# Improving a minibinder against the COQ9 C-terminal domain-containing protein

The target is a COQ9 C-terminal domain-containing protein from Rhodospirillales.

Target sequence: MSVAATDGQPPEIVESLFPSGVPGAMEAWCDLADREMAEAADLSGLRTPQRVRTLIATRLRLARPDKEAVRLALARQALPWNARLAARTLARTVSAIWEAAGDRSDDLSWYTRRATLAGLYGSVLAYWMGDPSEDDAATLAFLDRQLARLARMQKPGKVA

Starting binder, the first template: SDKLEKLFEKAIQFFFILLLLLRNLGKNGDTREEFIDKFFYDFIEFILKVDDDGGDNFDELFEDFESKLLKVYYKNIKKNRR

Computed backbone of the complex, before any changes:
Amino acid sequence: MSVAATDGQPPEIVESLFPSGVPGAMEAWCDLADREMAEAADLSGLRTPQRVRTLIATRLRLARPDKEAVRLALARQALPWNARLAARTLARTVSAIWEAAGDRSDDLSWYTRRATLAGLYGSVLAYWMGDPSEDDAATLAFLDRQLARLARMQKPGKVA
Amino acid sequence: SDKLEKLFEKAIQFFFILLLLLRNLGKNGDTREEFIDKFFYDFIEFILKVDDDGGDNFDELFEDFESKLLKVYYKNIKKNRR
């Protein structure tokens, strides 16, 4: 086993470098999580709403063992002096979800699709942080309700 | 297109505003869920209106969304008071 390839030897040094407010460590963690999400999700045969659902569900499942650390990190990023970095890391995650889902043209522009996904993913994360259910069951039910709502809101011509 | 790019930036900023507002609400799960549900609906409605309008009335639509969000927030704070 190669110790040099797998870790920082002192655990406090790793925590000191990453969780104590070093912006690059938070970005690296989010970037790794984005890549693991894209690799772990099986999107074959799915249409775009179900690809988005599967990607979000996969990201939550992979983060579940670390949920308390994620909650604390997000609470620290909500402070005003960290807000710009936190916005950039969220934007990267939203872009990674959409790229993995495929940019399938509908009647919405590229920027509007990303803003919509940011709203969806942000709402799901906010729900998830308070969700005590096993296997994220309540959060995934919430996600399914919001995807159905999005489909109705975007159908349109309804009143035009 | 500059207005629509601004829309994406606002979506990201409002995620973090949502997190701040949720910390100020109590730990009542029903109140928290109701606020997140209303926030999501109102935010997506705003995004879709901006897209449908091509961004021409962005500032007016943003102010309307913000007013709705603050009303829901203050209603939920009052529910948490005894």

The structures and the binding outcomes here are all computed, not measured, and any of them could be wrong.

## S1R, L4E and L48I

The first candidate puts S1R in the loop before helix 1, L4E early in helix 1 and L48I late in helix 2. Together they are predicted to be damaging, so the template stays as it is. The binder's L4 rests on the target's Y111. E4 still touches that ring, but probably suits it less, since it swaps a greasy side chain for a charged one. R1 finds no lasting partner, and I48 stays against M153 as L48 did. The three edits can't be separated.

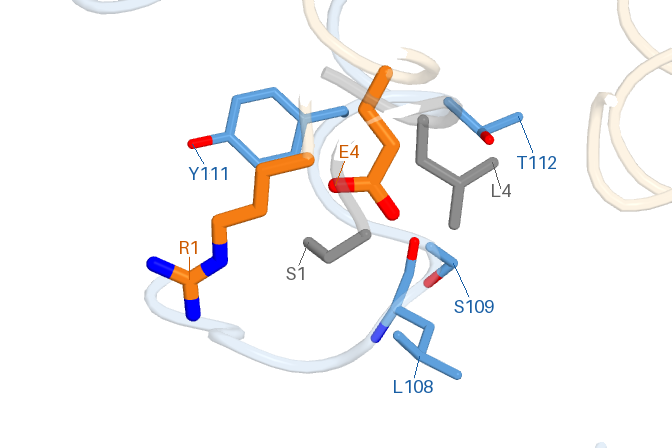
Close-up of L4E and S1R near target residues L108, S109, Y111 and T112, with the old side chains in gray, the new ones in orange and the target in blue. In every panel, a dashed line is a polar contact in that particular model; the text follows the consensus of the predictions, so the two can differ.

## E5D, L20H and L22V

All three edits sit in helix 1, and the set is predicted to be damaging. It is dropped. D5 keeps the contact that E5 has with the target's Y111. L22, however, leans on A126, and the smaller V22 loses that hold. H20 only grazes the target, much as L20 does. Lost greasy contact is a likely cause, though the blame can't be assigned to a single edit.

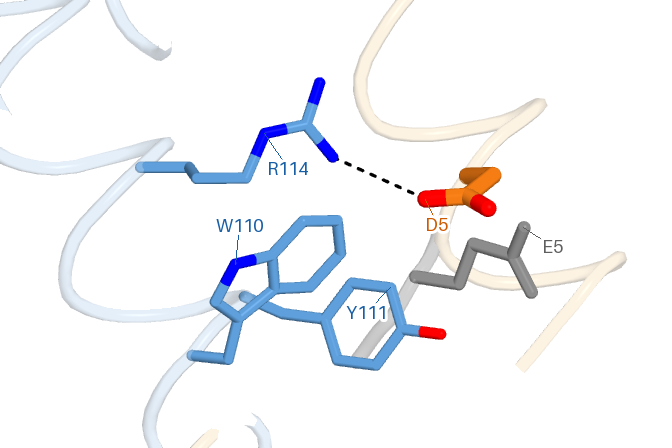
Close-up of E5D near target residues W110, Y111 and R114.

## E5P, F16Y and F40L

This candidate changes two helix 1 positions and one in the middle of helix 2. The combination is predicted to be hugely advantageous, and all three edits carry forward into the template. P5 still sits on the target's Y111, now without a charge. Y16 trades F16's contact with Q77 for L90 and G122 while keeping A86. L40 holds G119, L120, S123 and Q146, giving up only L150. The binder also settles differently, bringing F8 onto Y111 and I12 onto A115 and A118. Which edit matters most is not yet clear.

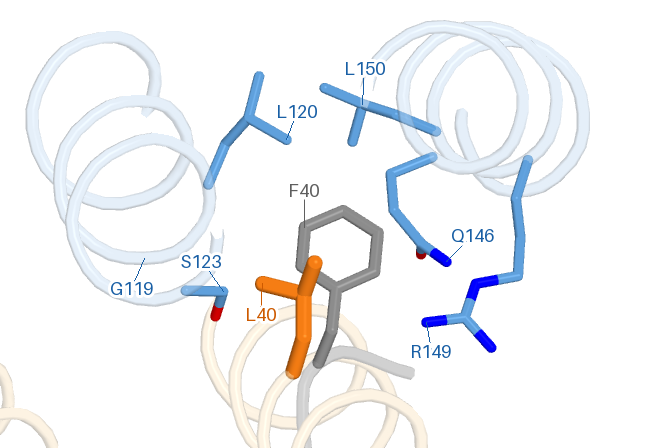
Close-up of F40L near target residues G119, L120, S123, Q146, R149 and L150.

## Y16N

Here only the new tyrosine changes, and the edit is predicted to be damaging. The template keeps Y16. That tyrosine lies against the target's A86, L90 and G122, while N16 merely brushes Q77, A78, A83 and A86. Asparagine is smaller, more polar and has no ring, so it probably makes a poor substitute on this mostly greasy surface. The pose moves too, and F8 leaves Y111.

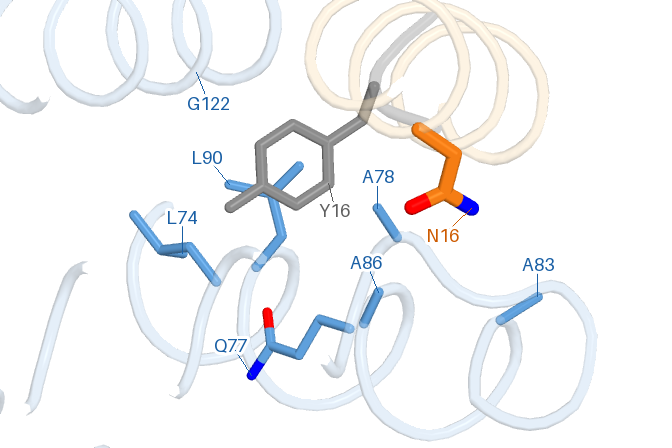
Close-up of Y16N near target residues L74, Q77, A78, A83, A86, L90 and G122.

## I36T

I36 is a helix 2 residue set among the target's S123, A126, Y127 and F142. Replacing it with threonine is predicted to be tolerated, with no real change either way, so the template keeps isoleucine. T36 holds S123 and F142 but lets go of A126 and Y127. Elsewhere, the side chain of the binder's R23 gains hydrogen bonds to the backbone of A126 and M129, while R32 loses its own to A126. The new bonds may offset the lost greasy contact.

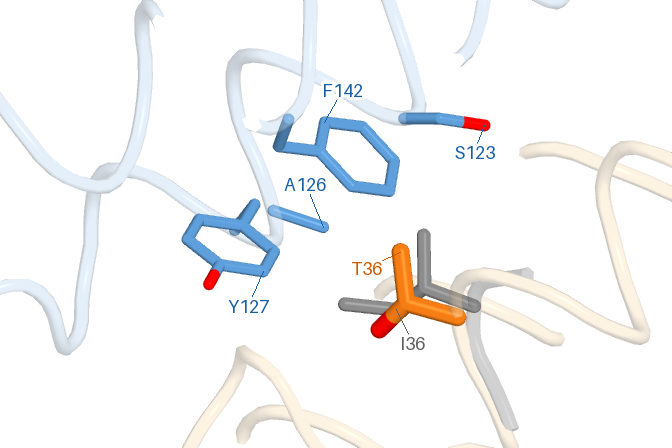
Close-up of I36T near target residues S123, A126, Y127 and F142.

## L40W

This edit returns to the middle of helix 2, and it is predicted to be severely damaging. L40 stays in the template, where it nestles against the target's G119, L120, S123 and Q146. For W40 the model finds no placement it trusts, so there are no new contacts to interpret. Tryptophan is much larger than leucine, and a lack of room is a reasonable guess.

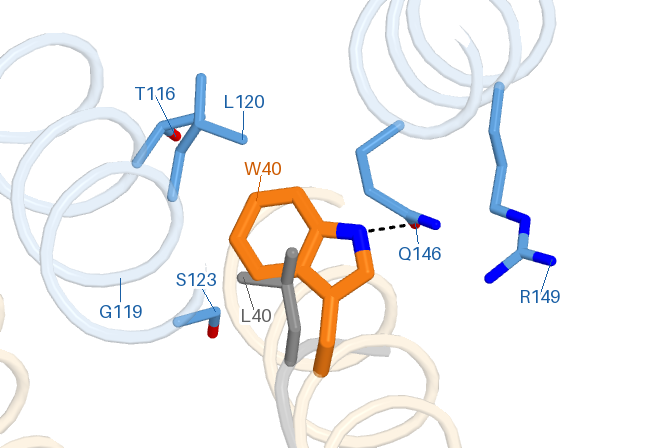
Close-up of L40W near target residues T116, G119, L120, S123, Q146 and R149.

## L40I

Isoleucine at the same position is also predicted to be severely damaging, and the template is unchanged. I40 keeps L120, S123 and Q146 but loses G119. Leucine and isoleucine match in size and greasiness, so the difference presumably lies in their branching. The local contacts alone hardly account for so large a drop. The whole pose shifts as well, and I12 comes away from A115 and A118.

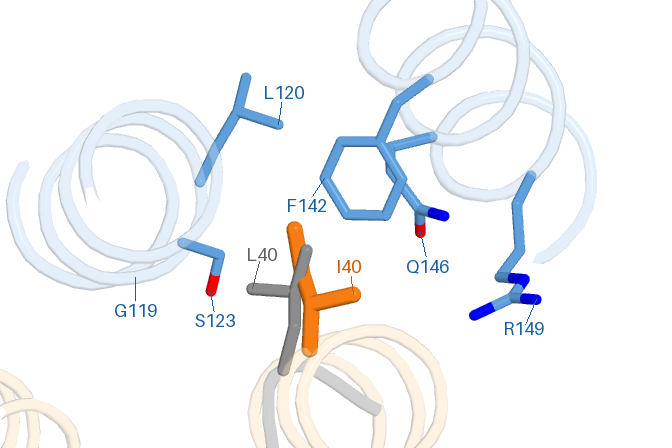
Close-up of L40I near target residues G119, L120, S123, F142, Q146 and R149.

## P5E

This edit restores the starting residue at position 5 while leaving the rest of the template alone. It is predicted to be damaging, so P5 stays, and in this setting proline does appear to help. P5 touches the target's Y111, whereas E5 reaches nothing steadily. The binder also shifts: L4 returns to Y111 while F8 leaves it. A charged side chain probably gains little beside that aromatic ring.

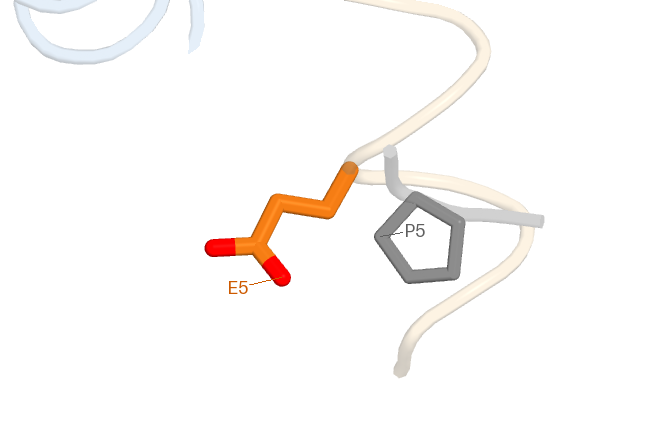
Close-up of P5E with the old binder laid onto the new pose, where no target residue is close enough to be drawn.

## E33D, Y41I and F43H

These three helix 2 edits are predicted to be damaging as a set, and none is kept. E33 forms a salt bridge with the target's R145 and rests on Y127 and F142; D33 keeps only Y127. I41 stays on R149 but loses M153, and H43 just skims G119, where F43 covers both A115 and G119. Aspartate's shorter side chain may explain the missing salt bridge, but the overall loss could come from any of the three.

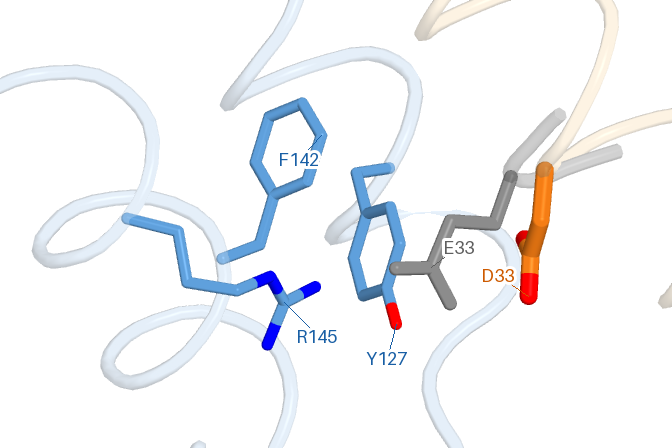
Close-up of E33D near target residues Y127, F142 and R145.

## I17W, L19W and R23F

This candidate loads helix 1 with large aromatic residues, and the result is predicted to be damaging. The template stands. W17 actually touches more of the target than I17, adding A78, L79 and P80 to A83. W19 keeps A126 but loses S123, and F23 exchanges A75 for A126 and M129. Added contact does not bring a better prediction here, and the contacts don't show which edit is at fault.

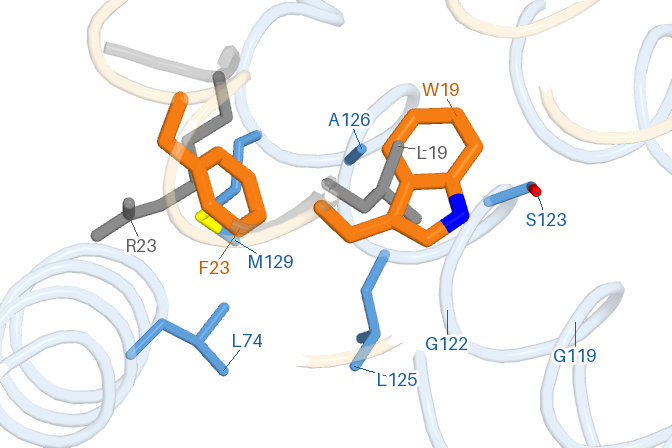
Close-up of R23F and L19W near target residues L74, G119, G122, S123, L125, A126 and M129.

## D30K, Y41F and I44V

One loop edit and two in helix 2 make up this candidate, which is predicted to be damaging and is set aside. Position 30 has no steady contact with either residue. F41 keeps both of Y41's neighbors, R149 and M153. V44 holds L150 and M153 but drops T116, perhaps because valine is smaller than isoleucine. The pose also shifts, and F8 leaves Y111, so the cause stays open.

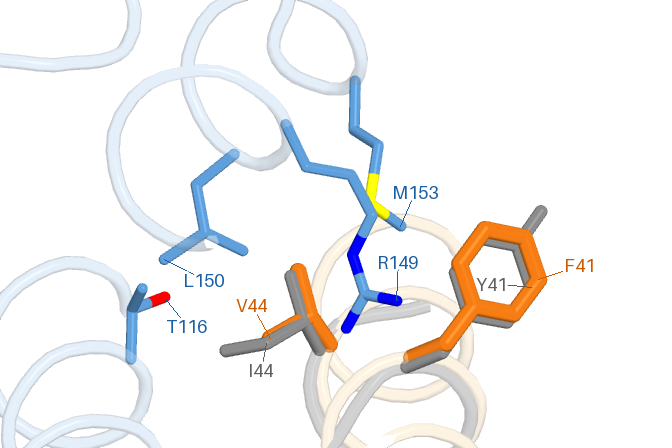
Close-up of I44V and Y41F near target residues T116, R149, L150 and M153.

## P5A

Alanine at position 5 is predicted to be damaging, so proline remains. A5 still touches the target's Y111, which means that contact by itself doesn't explain the loss. Alanine is uncharged, so charge can't be the whole story at this position either. What does change is the pose: F8 loses Y111 and A115, and I12 moves from A115 to A87.

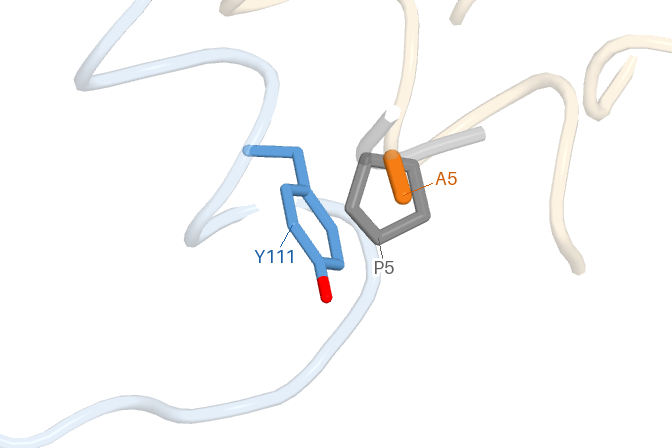
Close-up of P5A near target residue Y111.

## Y16V, N24G and D51L

This set spans both helices and is predicted to be severely damaging. Nothing carries over. V16 reaches A83 and A86 but loses the L90 and G122 contacts of Y16. Position 24 has no steady contact before or after. D51 has a hydrogen bond to the target's T112, which L51 replaces with greasy contact on L108 and T112. Losing the tyrosine ring and that polar bond may both hurt, but the set doesn't separate them.

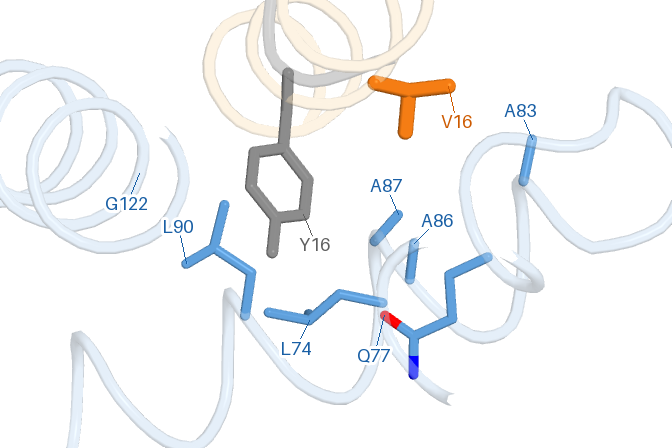
Close-up of Y16V near target residues L74, Q77, A83, A86, A87, L90 and G122.

## L19F

L19 sits in helix 1 against the target's S123 and A126. Changing it to phenylalanine is predicted to be damaging, and the template keeps leucine. F19 points to L74 instead, and its neighbor Y16 loses L90 and G122. The larger ring probably doesn't fit where leucine does.

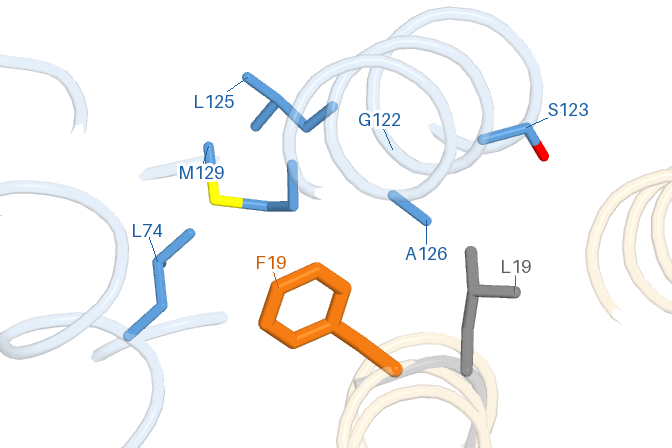
Close-up of L19F near target residues L74, G122, S123, L125, A126 and M129.

## I17Q

This edit swaps a greasy helix 1 residue for a polar one. It is predicted to be advantageous, and Q17 joins the template. I17 rests on the target's A83, while the side chain of Q17 hydrogen-bonds to the backbone of A78. Nearby, the side chains of R23 and N24 gain similar bonds to the backbones of A126 and A75, though R32 loses its bond to A126. The likely benefit is polar pairing that isoleucine cannot offer.

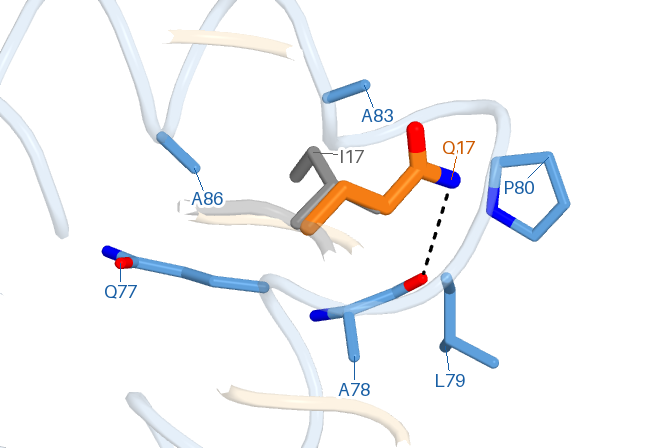
Close-up of I17Q near target residues Q77, A78, L79, P80, A83 and A86.

## K6S, Y16W and G26S

With these edits the prediction barely moves: the set is tolerated, and the template stays put. Positions 6 and 26 have no steady contact either way. W16 keeps all of Y16's neighbors, A86, L90 and G122, and adds L74 and L125. Another large aromatic residue evidently can sit here, but the wider contact brings no predicted gain.

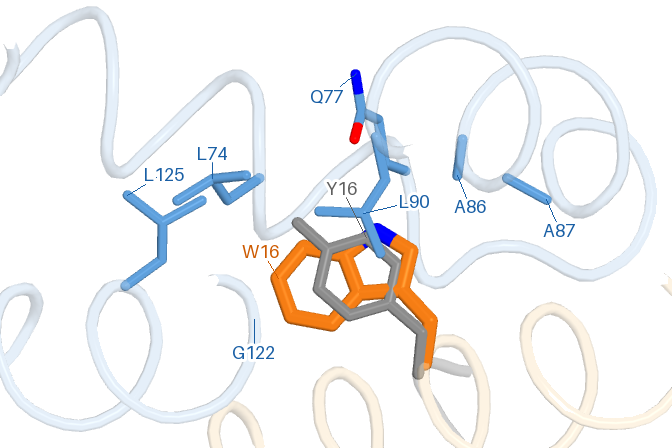
Close-up of Y16W near target residues L74, Q77, A86, A87, L90, G122 and L125.

## Y16M, Q17F and I47Y

This candidate is predicted to be severely damaging, and the template keeps all three of its residues. It replaces Y16, the Q17 that bonds to A78's backbone, and I47, which lies on A115 and T116 from helix 2. The model can't place any of the new side chains reliably, so their contacts explain nothing. Losing Q17's polar bond may contribute, but the edits can't be told apart.

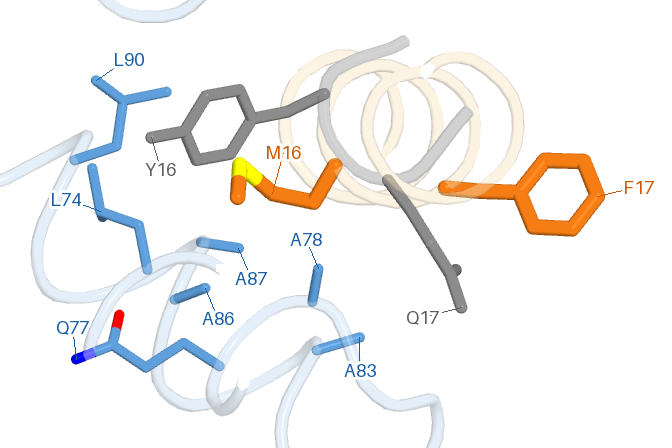
Close-up of Y16M and Q17F near target residues L74, Q77, A78, A83, A86, A87 and L90.

## L19I

Isoleucine at position 19 is predicted to be severely damaging, so L19 stays. It rests on the target's A126, while I19 turns to A78. F8 also loses T112 and A115, and Q13 loses A83. As the two residues are alike in size and greasiness, side-chain shape is the likelier issue.

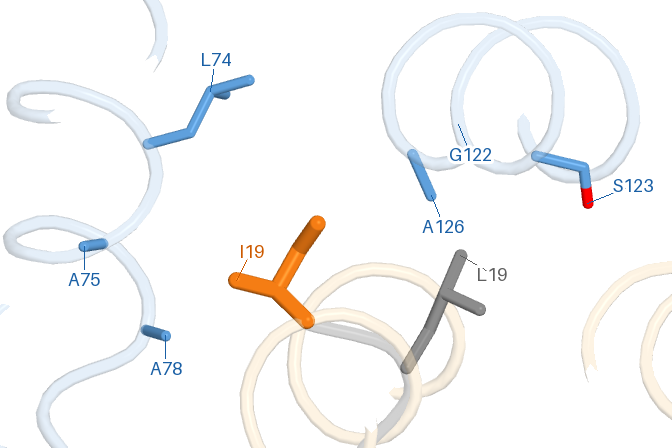
Close-up of L19I near target residues L74, A75, A78, G122, S123 and A126.

## The best design

The best design is the starting binder with E5P, F16Y, I17Q and F40L, and it is predicted to bind far better than the start.

Final sequence: SDKLPKLFEKAIQFFYQLLLLLRNLGKNGDTREEFIDKFLYDFIEFILKVDDDGGDNFDELFEDFESKLLKVYYKNIKKNRR

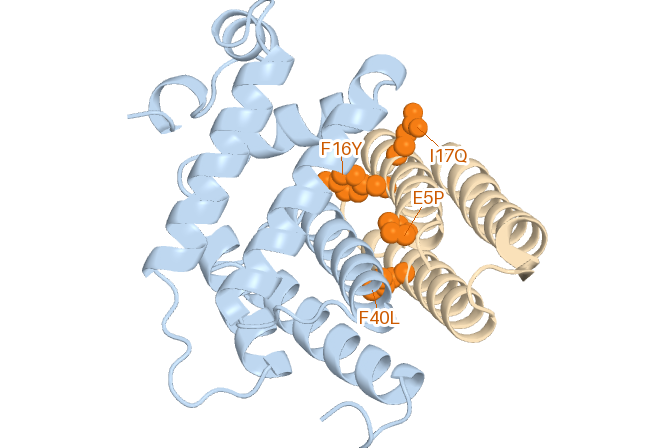
The whole final complex, with the target in pale blue, the binder in pale orange and the side chains that differ from the start as orange spheres.

## What this target wants from a binder

The predictions favor a mostly greasy two-helix face with polar residues at chosen points. In helix 1, P5, F8 and I12 line up along Y111, T112, A115 and A118. Proline is the best residue tried at position 5; glutamate and alanine both do worse. Position 16 favors a large aromatic residue against A86, L90 and G122: tyrosine serves well, tryptophan looks similar within a set, and asparagine does worse. Position 17 favors glutamine, which can bond to the backbone of A78.

Leucine is favored at 19 and 40. Isoleucine is strongly disfavored at both, as is tryptophan at 40, while phenylalanine falls short at 19. In helix 2, I36 can become threonine at little predicted cost. I44 and I47 supply greasy contact with T116, and Y41 covers R149 and M153, though changes at these three were tried only within sets.

For charge, E33 pairs with R145 and D37 with R149, while D51 hydrogen-bonds to T112. Keeping them is sensible, but D37 was never varied, and the other two changed only alongside other edits. The main things to avoid are swapping leucine for isoleucine as if they were equivalent, and adding bulk simply to touch more of the target.